# Minibinder mutations against a bacterial ASCH domain

A binder at this site on a bacterial ASCH domain-containing protein has to satisfy two kinds of chemistry at once. Short helices and loops present aliphatic and aromatic side chains, which gain from burial, among aspartates and an arginine, which are costly to strip of water without a polar partner.

Target sequence: MVAYNFKPQFAGPVERGEKTQTIRRTGKRRHARPGDTLQLYTGMRTKSCRLLALVKCSNTWAIEIRPDGRVYLDGELLNDVDQVQQLVQDDGFGDIPEFLWFFCPASEHFKGVLIKWEALDDA

Starting minibinder, 84 residues: QKISDLEFDLLLLLRFFENIGNKSLAREVKKILKILKKGEDKESLEEIEEEIKEVERKTKSDSKYYKIVFKRVFEEVKKRKKKQ

This is the structural model for those sequences.
């Protein structure tokens, strides 16, 4: 199982099944792989810690986000702006500048993993 | 299949203006995209450059992301004008 924490602003969308993905920076910790069970929390390491959902990782991609609005998945440019907009909305942002402000705050390239999940079956 | 960098950046600007509800600037970007679809001859590229300058002037945004995209648009237009 792999656990991910979500800021309060994303907790509702995650719990309601509206947000089914997260983008995480590449780091020392191993990220989820397809087939992994994910524990999705808010308020981790606090007294208000709450499990939002228990889900199954369906897909992962290496992701690069550039401050000029270009997004690469597994090294391939998303060359359809509507696909970029859809990815931004799926990640819980209202528009592309908001998304870029979050991931590229110093005009740096962001490198990480896009992790997508699906609901567990009735099991 | 792959759209040009110039078309991509113009579509990105269009989406920016639509997201903030600036219908006037969105319409100006749509006009530029129509000119680009007709061709990339010298007259068309000069018209596009003139229109982009006006859109940039009217934007008056503190957002560095608008500035980054405008810079790329101007660079791409200049590159294409040299090929004429």
């Amino acid at each position: 199982m792999v656990a991910y924490n979500f800021k309060p602003q994303f907790a509702g969308p995650v719990e309601r099944g509206e947000k089914t993905q997260t983008i995480r920076r590449t780091g020392k910790r191993r990220h989820a792989r397809p087939g992994d069970t994910l524990q999705l929390y808010t308020g981790m390491r606090t007294k208000s810690c709450r499990l939002l959902a228990l889900v199954k990782c369906s897909n992962t991609w290496a992701i690069e986000i550039r401050p000029d609005g270009r997004v690469y998945l597994d090294g391939e440019l998303l060359n359809d702006v509507d696909q970029v907009q859809q990815l931004v909305q799926d990640d819980g942002f209202g528009d592309i500048p908001e998304f870029l402000w979050f991931f590229c705050p110093a005009s740096e390239h962001f490198k990480g993993v896009l992790i997508k999940w699906e609901a567990l079956d009735d099991a | 299949q792959k759209i040009s960098d110039l078309e991509f950046d113009l579509l990105l600007l269009l989406r920016f203006f639509e997201n903030i509800g600036n219908k006037s600037l969105a319409r100006e970007v749509k006009k530029i995209l129509k000119i680009l679809k007709k061709g990339e001859d010298k007259e068309s590229l000069e018209e596009i450059e003139e229109e982009i300058k006006e859109v940039e002037r009217k934007t008056k945004s503190d957002s560095k992301y608008y500035k980054i995209v405008f810079k790329r648009v101007f660079e791409e237009v200049k590159k294409r004008k040299k090929k004429q």

All structures and outcomes were computed, with each predicted complex judged at its interface, and none was measured. Each round mutated the template, meaning the best design so far, and was compared with it. The starting design had no reliably modelled position on the target.

## Round 1: Leu12→Arg

Binder Leu12, in helix 1, had no assignable contacts when it was changed to arginine. Predicted affinity was lower, and the template was kept. The variant also lacked a dependable pose, so the cost of the added charge had no structural explanation.

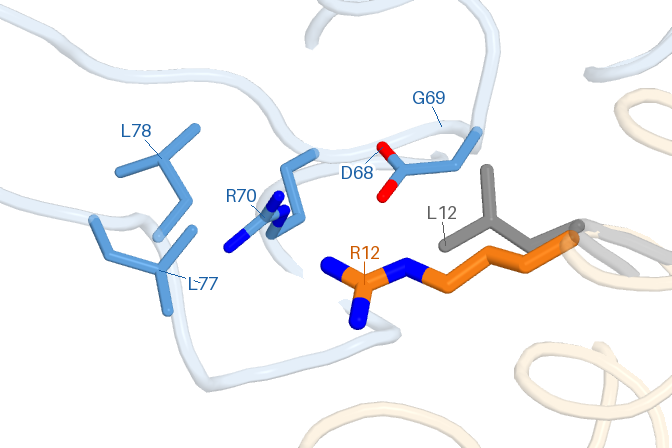
Leu12→Arg near target Asp68, Gly69 and Arg70, with the old binder laid onto the new pose (old side chain gray, new orange, target residues blue). In every panel, a dashed line is a polar contact in that particular model; the text goes by what most predictions agree on, which may be fewer bonds.

## Round 2: Phe8→Leu + Arg72→Met

Binder Phe8 in helix 1 and Arg72 in helix 4, neither with known partners, both became aliphatic. The variant scored below the template and was dropped. Its placement remained uncertain, and the effects of removing a ring and a charge could not be separated.

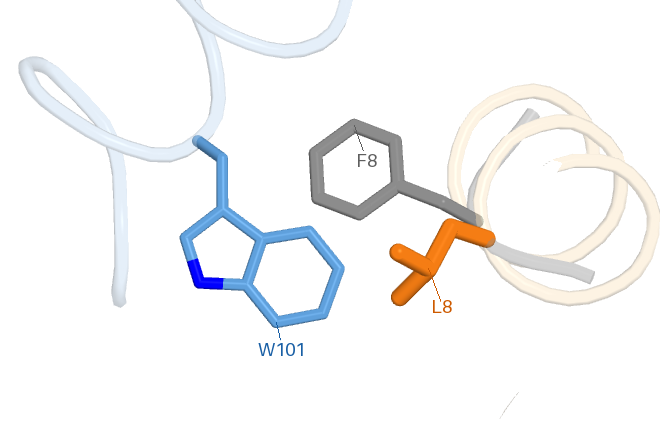
Phe8→Leu near target Trp101, with the old binder laid onto the new pose.

## Round 3: Phe8→Asn + Asp9→Ser

Two helix 1 neighbours, still without defined contacts, were given small, neutral polar side chains. Computed binding went down, so the template stayed. Both replacements are relatively poor helix formers, but no trustworthy complex emerged to support that explanation.

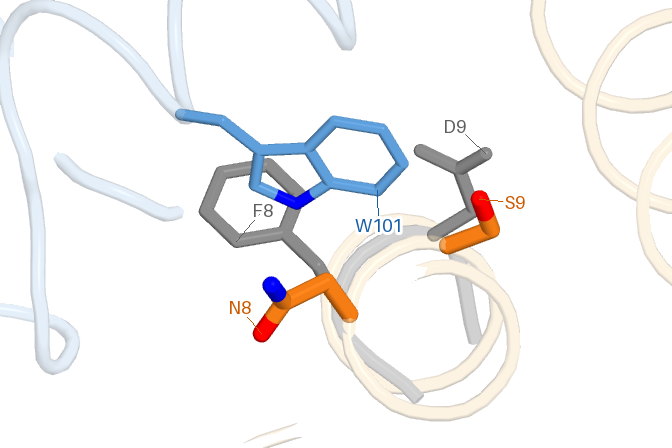
Phe8→Asn + Asp9→Ser near target Trp101, with the old binder laid onto the new pose.

## Round 4: Asp5→Glu + Phe8→Gln

This pair lengthened an acid early in helix 1 and replaced the Phe8 ring with an amide; neither original had an established partner. The result was a predicted loss, and both mutations were discarded. The binder again found no settled position from which to infer a cause.

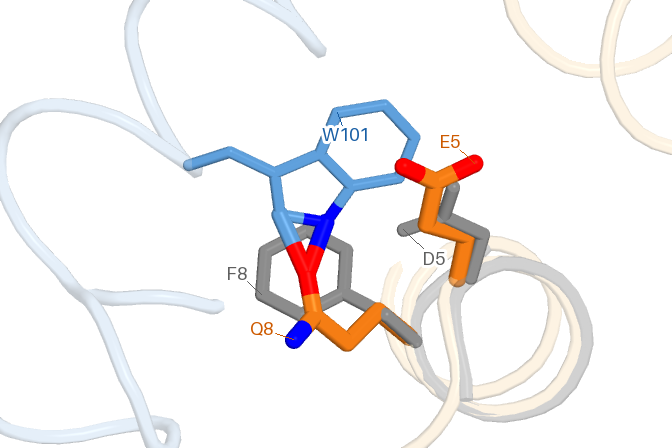
Asp5→Glu + Phe8→Gln near target Trp101, with the old binder laid onto the new pose.

## Round 5: Phe16→Met

Phe16, further along helix 1 and likewise without assigned contacts, became methionine. This produced a large predicted gain, and the variant became the template. The complex was now well defined, with Met16 resting against target Ile96 and Pro97. A flexible, unbranched side chain probably fitted this nonpolar patch where a rigid ring could not.

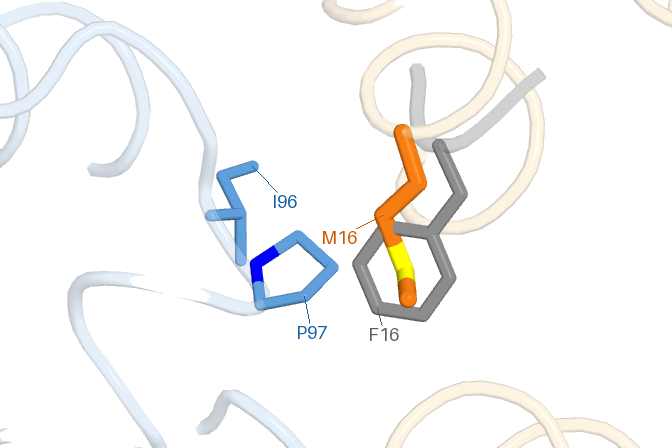
Phe16→Met with target Ile96 and Pro97.

## Round 6: Ile3→His + Val69→Arg

Binder Ile3, in the N-terminal loop, grazed target Asn79, while Val69 in helix 4 lay lightly against target Asp68. With histidine and arginine in their places, predicted affinity was far lower, and the pair was rejected. The model no longer placed the binder reliably. Arginine might have been expected to pair with Asp68, but its bulk, or the change at position 3, may have disrupted the fit.

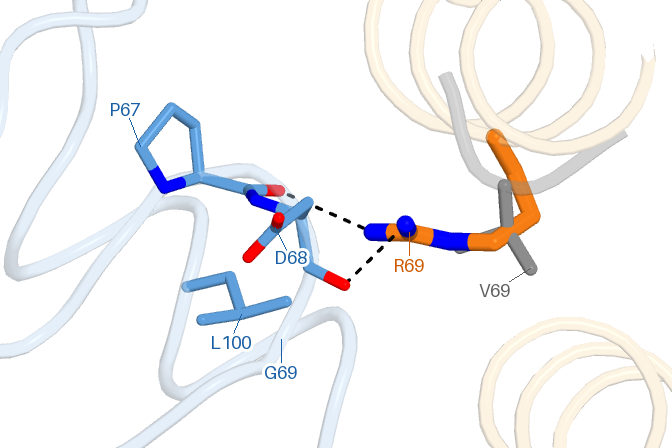
Val69→Arg with target Pro67, Asp68, Gly69 and Leu100.

## Round 7: Asn19→Gln + Ile20→Lys

In helix 1, Asn19 hydrogen-bonded to target Gln85 and the Ile96 backbone and touched Asp95, which Ile20 only brushed. The double mutant was predicted to bind better and was carried forward.

Gln19 preserved the asparagine's interactions, while Lys20 formed a salt bridge with Asp95 and lay against Pro97. Lysine suits such a boundary, offering a nonpolar stem and a charged tip. It was the likelier contributor, although it was not tested alone and contacts also shifted elsewhere, including a new hydrogen bond from the Ile3 backbone to target Asn79.

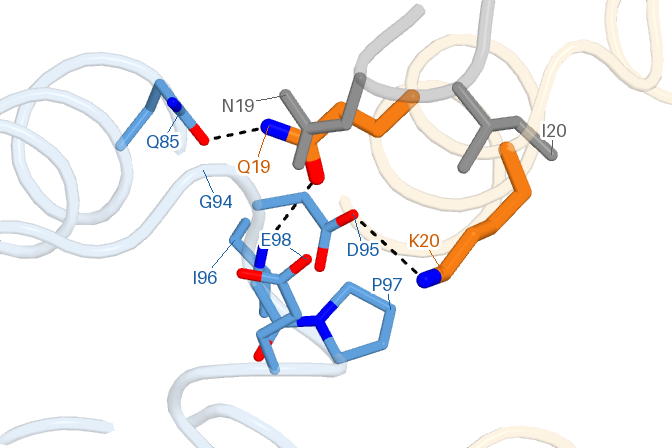
Asn19→Gln + Ile20→Lys with target Gln85, Asp95, Ile96 and Pro97.

## Round 8: Tyr65→His + Arg72→Ser

Tyr65 in helix 4 contacted target Pro67, Leu100 and Trp101 and hydrogen-bonded to the backbone of Leu100 and Cys104. Binder Arg72 formed a salt bridge with target Asp68 but also sat close to target Arg70. Computed binding went up with the two mutations, making this the new template.

His65 kept the ring contacts, without the hydrogen bonds in this model, and Ser72 only just reached Arg70. Relief of repulsion between the arginines may have outweighed the lost salt bridge, though the histidine could also have contributed.

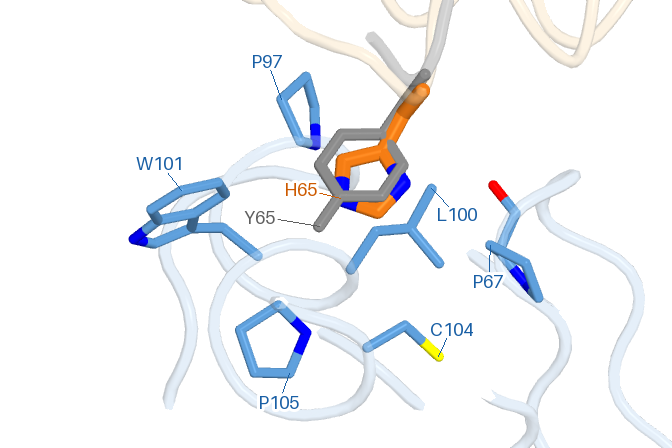
Tyr65→His with target Pro67, Leu100, Trp101 and Cys104.

## Round 9: Lys64→Arg

Lys64, at the start of helix 4, hydrogen-bonded to the backbone of target Pro105 and touched Ser107. Arginine left predicted affinity essentially unchanged and was not adopted. It retained both interactions and also reached Trp101, suggesting that the two long cations were interchangeable here.

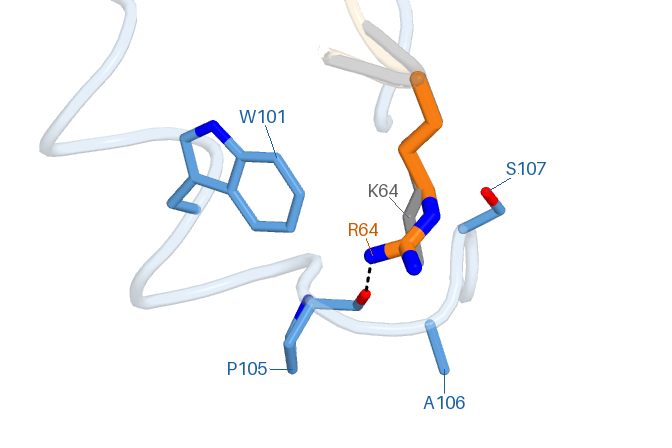
Lys64→Arg with target Trp101, Pro105 and Ser107.

## Round 10: Lys2→Thr + Phe8→Ala + His65→Ile

Binder Lys2, in the N-terminal loop, touched target Asn79; Phe8 lay against Arg70, Asn79 and Val81; and His65 met Pro67, Leu100 and Trp101. The triple mutant scored far below the template and was set aside. It had no dependable pose. Removing rings from both interface helices plausibly cost too much contact surface, but no single mutation could be blamed.

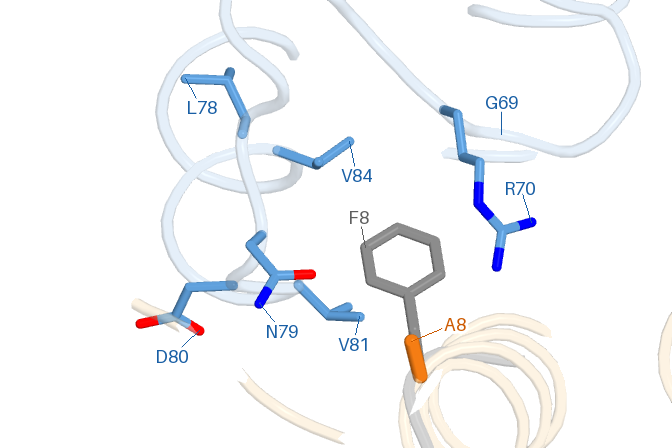
Phe8→Ala with target Arg70, Asn79 and Val81, the variant laid onto the earlier design's pose.

## Round 11: Leu12→Tyr

Leu12, which now contacted target Ile96, was changed to tyrosine. A large predicted loss followed, and leucine was retained. The modelled complex became unreliable. This position probably lacked room for a rigid ring or a partner for its hydroxyl.

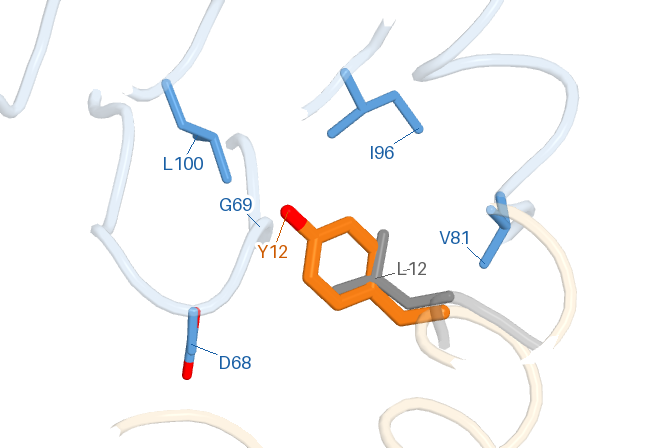
Leu12→Tyr with target Gly69, Val81, Ile96 and Leu100.

## Round 12: Asp5→Leu + Ser63→Gln + Lys64→Pro

Binder Asp5 engaged target Arg70 through a salt bridge and a backbone hydrogen bond. Ser63, in the loop before helix 4, had no persistent contact, and Lys64 met Pro105 and Ser107. Predicted affinity was higher with the three mutations, and all entered the template.

Leu5 lay against Arg70, which gained a hydrogen bond from binder Ser72. Gln63 contacted Pro97 and Trp101, hydrogen-bonding to the backbone of the former and to the latter, and Pro64 also rested on Trp101. Fuller engagement of this tryptophan may have repaid the lost polar contacts, and proline often suits the start of a helix. The individual contributions were not resolved.

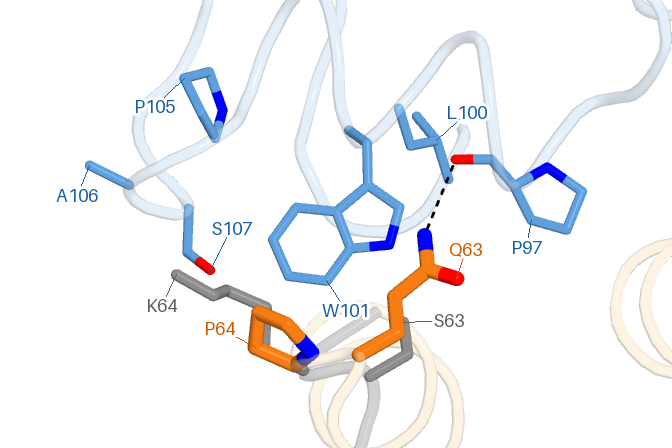
Ser63→Gln + Lys64→Pro with target Pro97, Trp101, Pro105 and Ser107.

## Round 13: Leu12→Gln + Asp62→Glu

Leu12 sat against target Gly69 and Ile96, while the binder's loop residue Asp62 skimmed Trp101. Computed binding went down sharply for the pair, leaving the template in place. Gln12 hydrogen-bonded to the Gly69 backbone and still touched Ile96, Glu62 remained marginal, and Gln63 lost its hydrogen bond to Trp101. Burying an amide in nonpolar surroundings was the likelier cost, though it was not isolated.

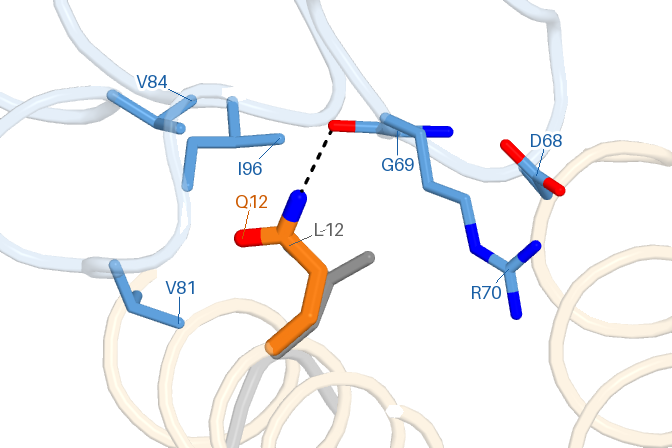
Leu12→Gln with target Gly69, Val81, Val84 and Ile96.

## Round 14: Ile68→Ala

Binder Ile68 in helix 4, which contacted target Pro67 and Asp68, was shortened to alanine. The variant scored level with the template and was not kept. Alanine reached the same residues, so the extra bulk appeared dispensable. Elsewhere, Phe8 and Leu12 gained contacts while Gln63 lost its hold on Pro97 and its hydrogen bond to Trp101, changes that may have offset each other.

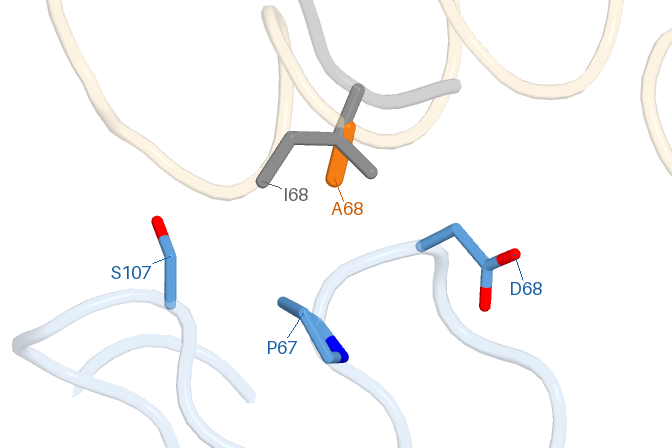
Ile68→Ala with target Pro67 and Asp68.

## Round 15: Leu5→Trp

Leu5, lying against target Arg70, was enlarged to tryptophan. This variant was predicted to bind worse and was discarded. Although an indole can stack favourably on arginine, Trp5 found no additional partner, and the Ile3–Asn79 and Gln63–Trp101 hydrogen bonds disappeared. The larger ring may have displaced the binder's N-terminal segment.

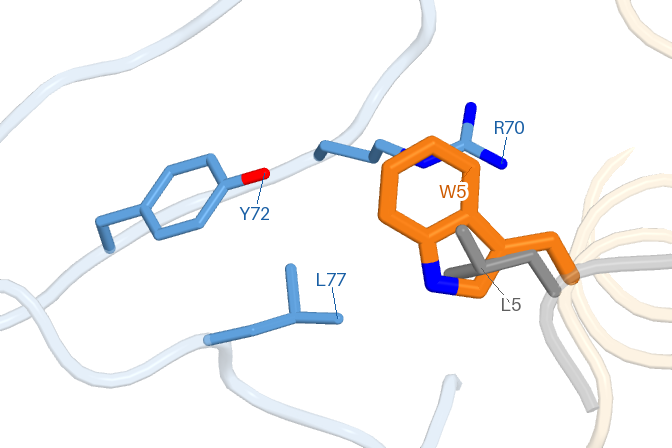
Leu5→Trp with target Arg70, Tyr72 and Leu77.

## Round 16: Phe8→Met + Gln19→Met + Gln63→Glu

Binder Phe8 contacted target Asn79, Val81 and Val84. Gln19 hydrogen-bonded to Gln85 and the Ile96 backbone, and Gln63 to Trp101 and the Pro97 backbone. Together the mutations gave a large predicted loss, and none was retained.

Met8 no longer reached Val84, Met19 stayed in contact but made neither hydrogen bond, and Glu63 kept Trp101 while losing Pro97. Neither methionine nor a carboxylate can stand in for an amide as a hydrogen-bond donor, which probably accounted for part of the decline.

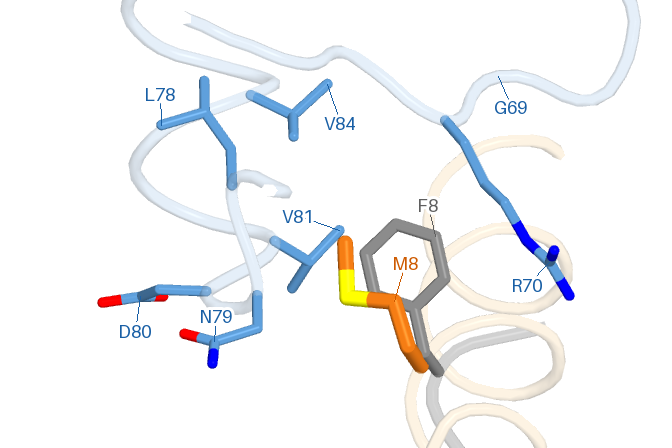
Phe8→Met with target Asn79, Val81 and Val84.

## Round 17: Leu12→Met + Asp62→Tyr + Ile68→Tyr

In the template, Leu12 met target Gly69 and Ile96, Asp62 grazed Trp101, and Ile68 touched Pro67 and Asp68. The three mutations brought no appreciable change in computed binding, and the template stood.

Met12 extended to Val81 and Val84, Tyr68 added a hydrogen bond to Ser107, and Tyr62 made no lasting contact. Against this, Gln63 and Ser72 lost hydrogen bonds to Trp101 and Arg70, and binder Asp9 came close to the like-charged target Asp68. These effects may have cancelled.

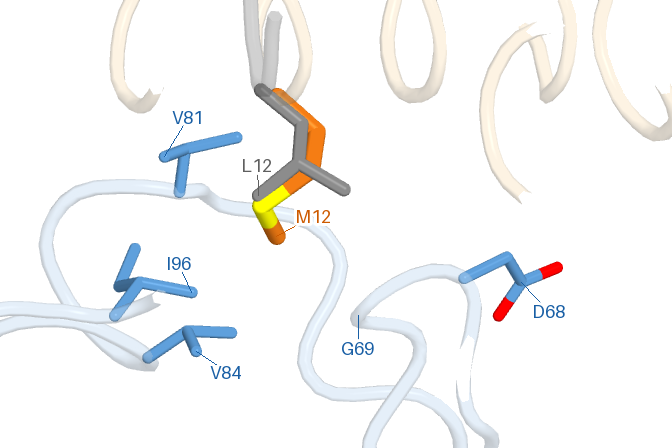
Leu12→Met with target Gly69, Val81, Val84 and Ile96.

## The resulting design

The best design was the round 12 template, carrying Asp5→Leu + Phe16→Met + Asn19→Gln + Ile20→Lys + Ser63→Gln + Lys64→Pro + Tyr65→His + Arg72→Ser. Its predicted affinity was far higher than that of the starting design, and its interface was modelled with confidence.

Final sequence: QKISLLEFDLLLLLRMFEQKGNKSLAREVKKILKILKKGEDKESLEEIEEEIKEVERKTKSDQPHYKIVFKSVFEEVKKRKKKQ

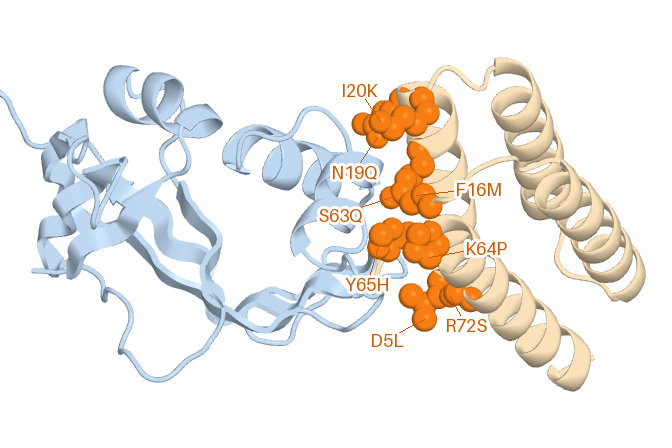
The whole final complex, with the target pale blue, the binder pale orange and side chains that differ from the start as orange spheres.

## What the predictions favoured at this site

The predictions favoured a nonpolar stripe on binder helix 1: Phe8 against target Val81 and Val84, Leu12 against Gly69 and Ile96, and Met16 against Ile96 and Pro97. Methionine at 16 was the only mutation shown to give a predicted gain on its own. Position 12 appeared to need leucine or a similar aliphatic residue such as methionine.

Polar partners bordered this stripe. Binder Asp9, Arg15 and Lys20 formed salt bridges with target Arg70, Asp82 and Asp95, respectively, and an amide at 19 bonded to Gln85 and the Ile96 backbone. In a second patch, binder Gln63, Pro64 and His65 gathered around target Trp101, with His65 hydrogen-bonding to the Leu100 and Cys104 backbone in the final model. Binder position 68 tolerated both small and large side chains.

The predictions argued against charged, polar or aromatic residues at binder position 12 and against tryptophan at 5. Less certainly, because these changes came in combinations, they disfavoured replacing Phe8, removing the amides at 19 and 63, and placing arginine at 69 or at 72, where it approached target Arg70.